# Reading the interface of a designed nanobody

Our target is a predicted Fe-Mo cluster-binding protein of the NifX family, from Butyrivibrio.

Target sequence: MKNGAYRVAIASTDNHHVDQHFGRAESFLIVDVDSDGNYEEIEQRFVIPVCEGGYHNGEKLKKGAEGLLDCNFVLAAKIGNGARAELEERGIFAFEIPGRVDESLKKLDSLIKLLDEMNSSAQVSK

Starting nanobody, numbered sequentially along the chain: EVQLVESGGGVVQPGGSLRLSCAASGFTFDFDLSYWYRQAAGIERELIAAIASGGLRSYVDSVKGRFTISRDNSENTMYLQMNSLRAEDTGLYYCARLDLAEDQPVTADNGIWGQGTLVTVSS

Predicted complex (target, then binder):
């Protein structure tokens, strides 16, 4: 991920907590995160859950991932391997970081910045 | 007990390949960063590859295209596939995991380290 803003889809029931399984979520809170780690809520994006009836098919998984093509990352309480793979094929990376949205976004941003620093040969000790 | 154990090191000729493993025991993380370091004699440890729980991968330029980091979630094991090995890749290879689900800020000091596995690339 390069410097600058990125977009996150957050599986949330109340827009305050990352509390939903990706496949069962009925909506995602879409946020933009700037280079300083501040975020702005953009929209609530309503979807048809990809895991209805405890069962899914590859077409629902693909359509779910295609609905998030503008996003770089997904935050969910849980996400299955199939859904993760469909997102990853499209350059979308999902993280299981349940909790308050603001805290989970801070953790995500810290991770992204740490990985970006690797290209400068930064040393991590201990 | 929490533990990381590296394996797969050995002696190989230039141009050869090795696959390192890092097996974790005693815990799983909801959110983590796992990475490989290497250390040649008389040199500081060098971070060379990382993988996050979301599958995001990063590499330093010196190993890009030659090394591949991966994870097997069912085995709680991380791997480093090393191809086209060179003499300068010789060193002790460590894995580390960082638990990012803590209430504390993300820092390098929160890492868990393995014991290392030796890779020697020589004719």
């Amino acid at each position: 991920m390069k410097n600058g803003a990125y977009r996150v889809a957050i599986a949330s029931t109340d827009n305050h907590h990352v509390d939903q399984h990706f496949g069962r979520a009925e909506s995602f809170l879409i946020v933009d995160v700037d280079s300083d780690g501040n975020y702005e809520e953009i929209e609530q994006r309503f979807v048809i859950p990809v895991c209805e009836g405890g069962y899914h098919n590859g077409e629902k998984l693909k359509k779910g991932a295609e609905g998030l093509l503008d996003c770089n990352f997904v935050l969910a309480a849980k996400i299955g391997n199939g859904a993760r793979a469909e997102l990853e094929e499209r350059g979308i990376f999902a993280f299981e970081i349940p909790g308050r949205v603001d805290e989970s976004l801070k953790k995500l941003d810290s991770l992204i910045k740490l990985l970006d620093e690797m290209n400068s040969s930064a040393q991590v000790s201990k | 007990e929490v533990q990381l154990v590296e394996s797969g090191g050995g002696v190989v000729q230039p141009g050869g390949s090795l696959r390192l493993s890092c097996a974790a025991s005693g815990f799983t993380f909801d959110f983590d960063l796992s990475y490989w370091y290497r250390q040649a004699a008389g040199i500081e440890r060098e971070l060379i590859a990382a993988i996050a729980s979301g599958g995001l991968r990063s590499y330093v330029d010196s190993v890009k295209g030659r090394f591949t980091i991966s994870r097997d979630n069912s085995e709680n094991t991380m791997y480093l596939q090393m191809n086209s090995l060179r003499a300068e890749d010789t060193g002790l290879y460590y894995c580390a995991r960082l638990d990012l689900a803590e209430d504390q800020p993300v820092t390098a000091d929160n890492g868990i380290w393995g014991q290392g596995t030796l890779v020697t690339v020589s004719s």

All the structures and binding effects we discuss are predicted by computation, not measured.

## 1. Mutant V106L

We begin in the binder's CDR3, where V106 rests against target S110, and swap in the longer leucine. The modelled interface is essentially unchanged, so the baseline stays. The mutant cannot be placed reliably, leaving no contacts to interpret.

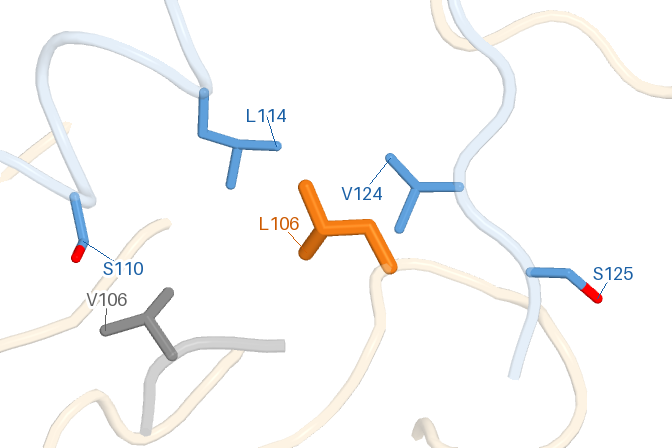
V106L overlaid on the baseline pose, with the old side chain gray, the new one orange, and target S110, L114, V124 and S125 blue. Only one of the repeated predictions is pictured each time, with dashes for its possible hydrogen bonds; the discussion ignores those that don't recur across predictions.

## 2. Mutant F31W, A52L

Now we enlarge two binder residues: F31 in CDR1 touches target F95, I97 and L111, and A52 in CDR2 shares F95 and L111. The modelled interface deteriorates, and we keep neither swap. Crowding is plausible, but the mutant's pose is too uncertain to tell.

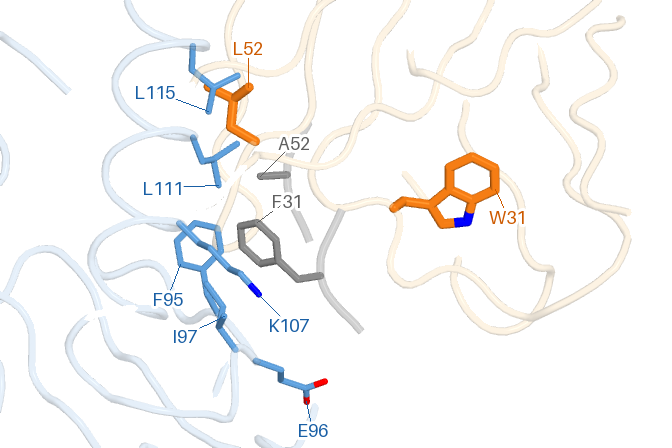
F31W and A52L overlaid on the baseline pose, near target F95, I97 and L111.

## 3. Mutant R57F

In CDR2, R57 forms a salt bridge with target E88. What happens with phenylalanine? The modelled interface improves, and this becomes our baseline. F57 finds no lasting partner, but the binder shifts, so the gain may come from how the whole nanobody sits.

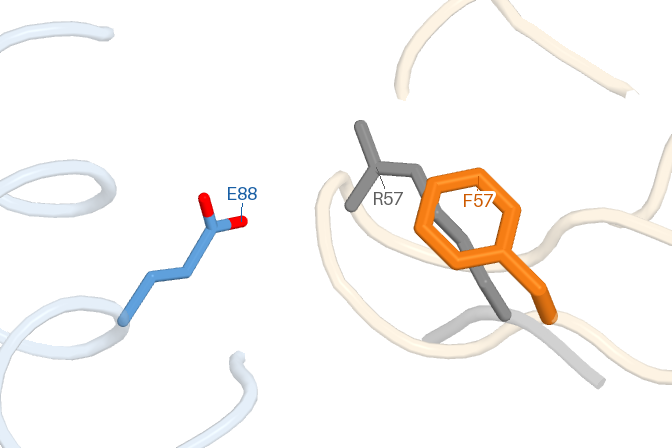
R57F, shown with target E88.

## 4. Mutant A50K, V106H

Binder A50, in CDR2, lies against target M118, while V106 now meets target K107, S110 and L111. With lysine and histidine there, the modelled interface deteriorates sharply, and the baseline stands. No dependable pose emerges. Larger polar groups may fit these spots poorly, though we cannot separate the swaps.

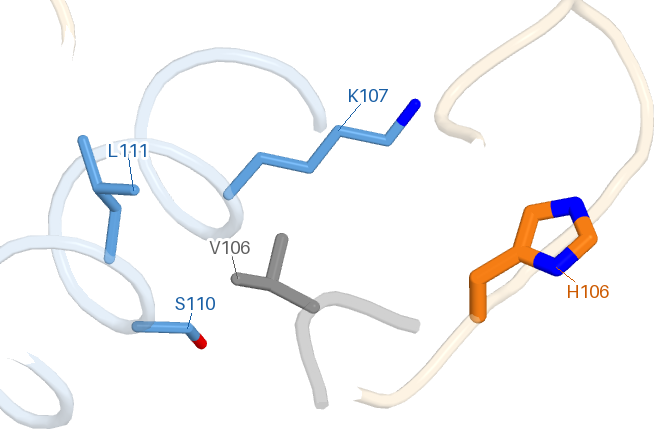
V106H overlaid on the baseline pose, beside target K107, S110 and L111.

## 5. Mutant L33M, L56D

Here CDR1's L33, touching target L111, becomes methionine, and CDR2's L56, nestled against target F93, F95 and L115, becomes aspartate. We see a large deterioration in the modelled interface and drop both. The pose is uncertain, but a charge in that oily patch is a reasonable suspect.

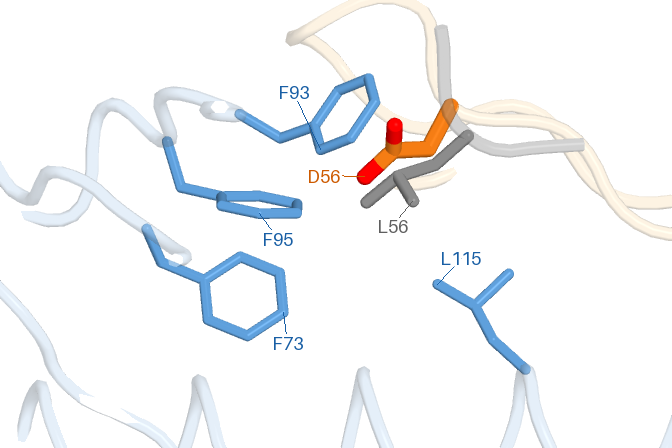
L56D among target F73, F93, F95 and L115.

## 6. Mutant L33M, Y59I

Take L33M again, beside target L111, and pair it with isoleucine at CDR2's Y59, which grazes target M118 and N119. The modelled interface deteriorates badly, so neither stays. Without a trustworthy pose, the contacts offer no explanation.

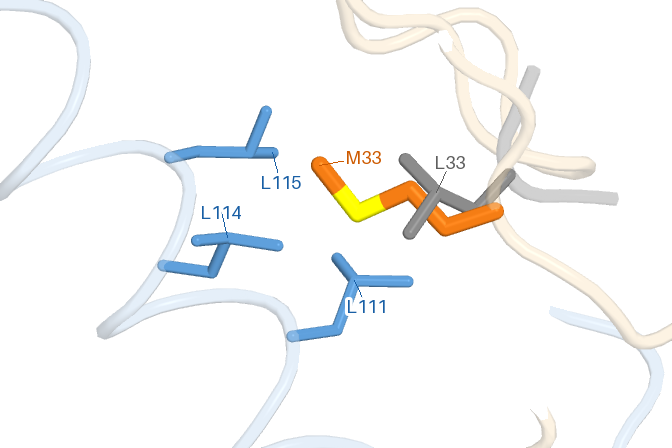
L33M beside target L111, L114 and L115.

## 7. Mutant F31Y, G55T

In our baseline, binder F31 lies against target R84 and E96, and G55 in CDR2 just brushes target E88 and F93. Each swap introduces a hydroxyl. The modelled interface improves greatly, and we carry both forward.

Y31 hydrogen-bonds to target N81 while staying against R84, and T55 bonds to target E88 through both backbone and side chain. Elsewhere, binder S53 gains a hydrogen bond to target R84, and framework L47 meets target L114. The new polar network probably helps, but this mutant alone cannot divide the credit.

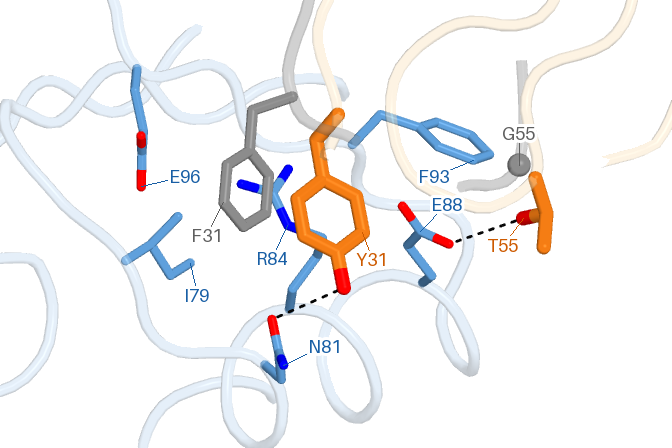
F31Y and G55T with target N81, R84, E88, F93 and E96.

## 8. Mutant Y31F

Suppose we remove only the hydroxyl of binder Y31, the residue that bonds to target N81 and leans on R84. The modelled interface deteriorates, so tyrosine stays. Phenylalanine touches both residues but cannot make that bond, suggesting the hydroxyl matters. Binder T55 also loses its backbone bond to target E88, and binder D103 approaches the like-charged target E103.

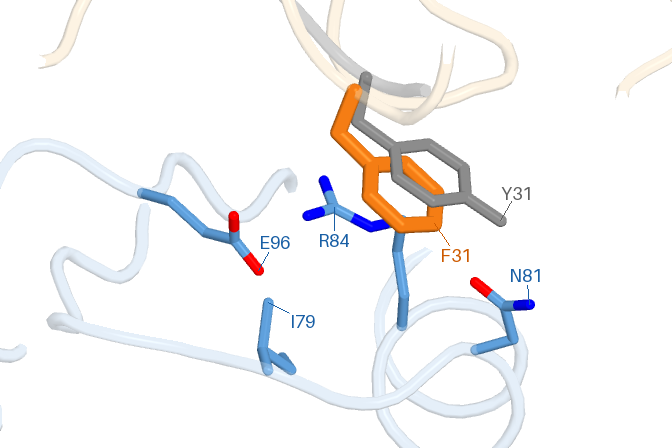
Y31F with target I79, N81, R84 and E96.

## 9. Mutant L33M, Y59K

Binder L33 now only skims target L111, L114 and L115, while the backbone of Y59 hydrogen-bonds to target N119. Swap in methionine and lysine, and the modelled interface deteriorates steeply. The baseline holds.

M33 settles against target L111 and L115, but K59 lacks the N119 bond, and binder S53 and G54 lose their bonds to target E88. Those losses may outweigh the closer packing. L33M has never appeared alone, so its share is unclear.

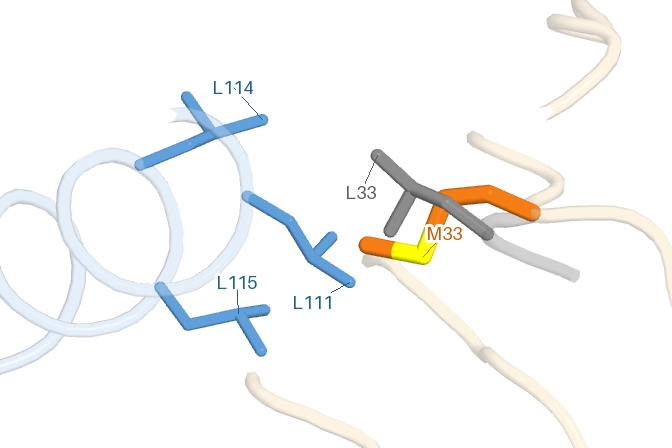
L33M with target L111, L114 and L115.

## 10. Mutant T55I

Recall that binder T55 holds target E88 by backbone and side chain. Isoleucine is similarly branched but has no hydroxyl. The result is a severe deterioration of the modelled interface, and we retain threonine. I55 merely rests against target E88 and F93, binder G54 loses its E88 bond, and binder D103 again nears target E103. Hydrophobic contact apparently cannot replace hydrogen bonding here.

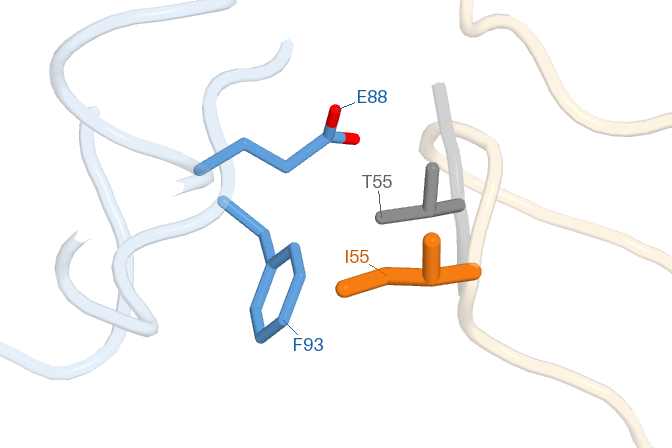
T55I beside target E88 and F93.

## 11. Mutant Y31F, S58R

We repeat Y31F, at target N81 and R84, and add arginine at CDR2's S58. That serine touches target L115 and M118 and hydrogen-bonds to N119 and the L115 backbone. The modelled interface deteriorates, and both swaps are set aside. The new residues still touch the target but lose their hydrogen bonds. Since Y31F is unfavorable alone, we cannot assign a cost to arginine.

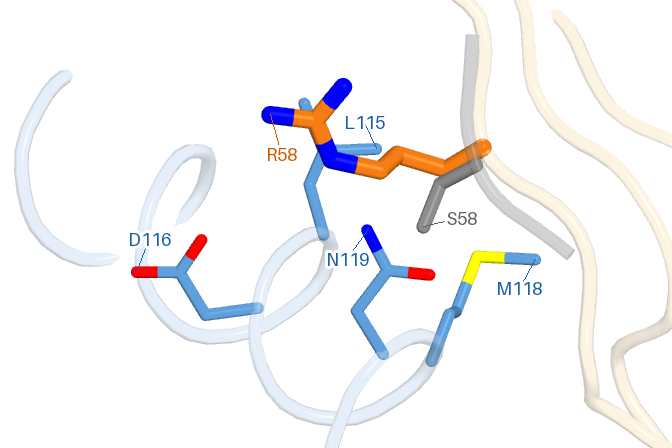
S58R near target L115, D116, M118 and N119.

## 12. Mutant D30G, F57R

D30 in CDR1, with no persistent target contact, becomes glycine, while binder F57, grazing target N119, returns to arginine. The modelled interface improves, giving us a new baseline. Neither new residue holds a steady contact, so the contacts do not explain it. Notice that removing this arginine helped earlier: either its changed surroundings matter, or D30G supplies the gain.

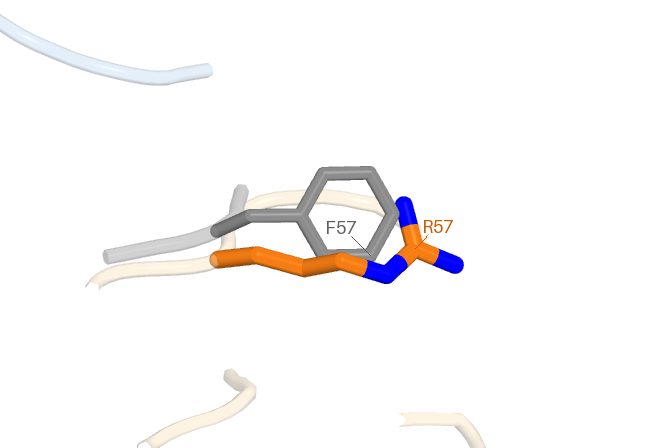
F57R, with no target residue close enough to draw.

## 13. Mutant D103T, P105E

Over in CDR3, D103 lightly touches target K107, and P105 has no regular partner. With threonine and glutamate in their places, the modelled interface improves, and both join the baseline.

The backbones of binder T103 and A101 now bond to target K107, while binder E102 gives up its bond there and L100 leaves target L111. Binder E105 has no stable contact. Perhaps the loop settles better around the lysine, through either swap or both.

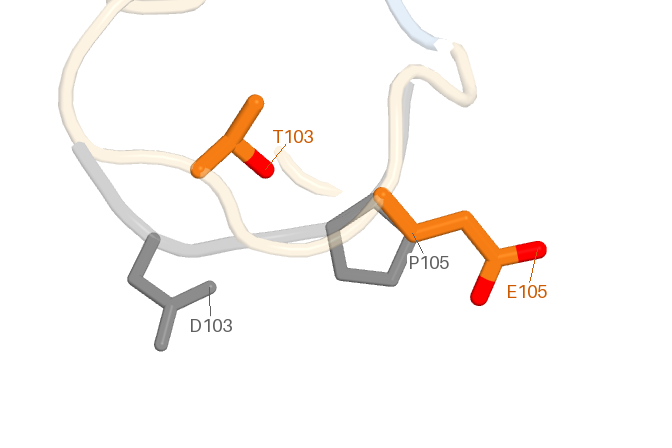
D103T and P105E, with the old binder overlaid on the new pose and no target residue close enough to draw.

## 14. Mutant S53Q, S58F

Consider two CDR2 serines. S53 hydrogen-bonds to target R84, E88 and the A94 backbone, and touches F93 and F95. S58 bonds to the target's L115 backbone and touches L115 and M118. Glutamine and phenylalanine make the modelled interface deteriorate heavily, so the serines stay.

Q53 loses the E88 bond, and F58 the L115 bond. Binder L47, A52 and L56 also lose contacts, as though the extra bulk prevents a close fit.

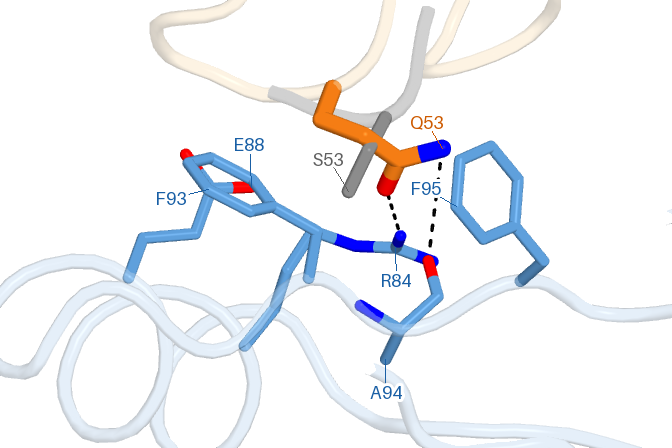
S53Q among target R84, E88, F93, A94 and F95.

## 15. Mutant A52E, L56M

Binder A52, against target F95, becomes glutamate, and L56, against target F93 and L115, becomes methionine. The modelled interface deteriorates sharply, leaving the baseline in place. Both positions keep their partners, and E52 even reaches target L111. But binder S53 loses contact with target F93 and F95, and S58 loses its bond to the L115 backbone. A carboxylate among hydrophobic groups may unsettle the loop, though methionine could contribute.

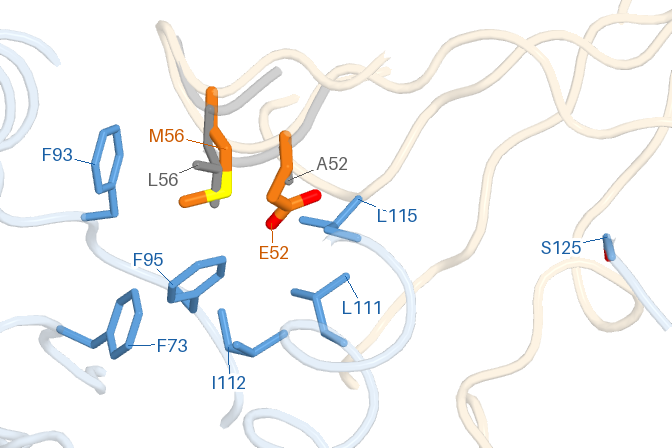
A52E and L56M near target F93, F95, L111 and L115.

## What this target wants

Our best design is mutant 13, whose predicted interface is confident and far better than the starting one. It carries D30G, F31Y, G55T, D103T and P105E.

Final sequence: EVQLVESGGGVVQPGGSLRLSCAASGFTFGYDLSYWYRQAAGIERELIAAIASGTLRSYVDSVKGRFTISRDNSENTMYLQMNSLRAEDTGLYYCARLDLAETQEVTADNGIWGQGTLVTVSS

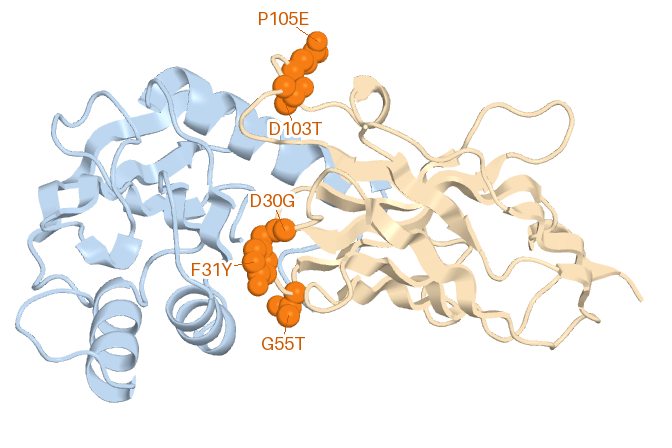
The final complex, with the target pale blue, the binder pale orange, and side chains that differ from the start as orange spheres.

So what do the predictions favor? First, hydroxyls facing the target's polar helix: binder Y31 at N81, T55 at E88, and S53 at R84 and E88. Single swaps support Y31 and T55 most directly.

Second, they favor nonpolar side chains against the target's hydrophobic strand and helix surfaces. Binder A52, L56 and L100 cover target F93, F95, I97 and L115, while binder L33, L47, A50, V60 and V106 cover target L111, L114 and M118. Around these, a small S58 bonds to the target's L115 backbone, and the CDR3 backbone engages target K107.

The predictions disfavor losing the hydroxyl at binder position 31 or 55. With less certainty, because those swaps came in pairs, they also argue against charge at 50, 52 or 56, bulk at 53 or 58, and replacing L33 or Y59.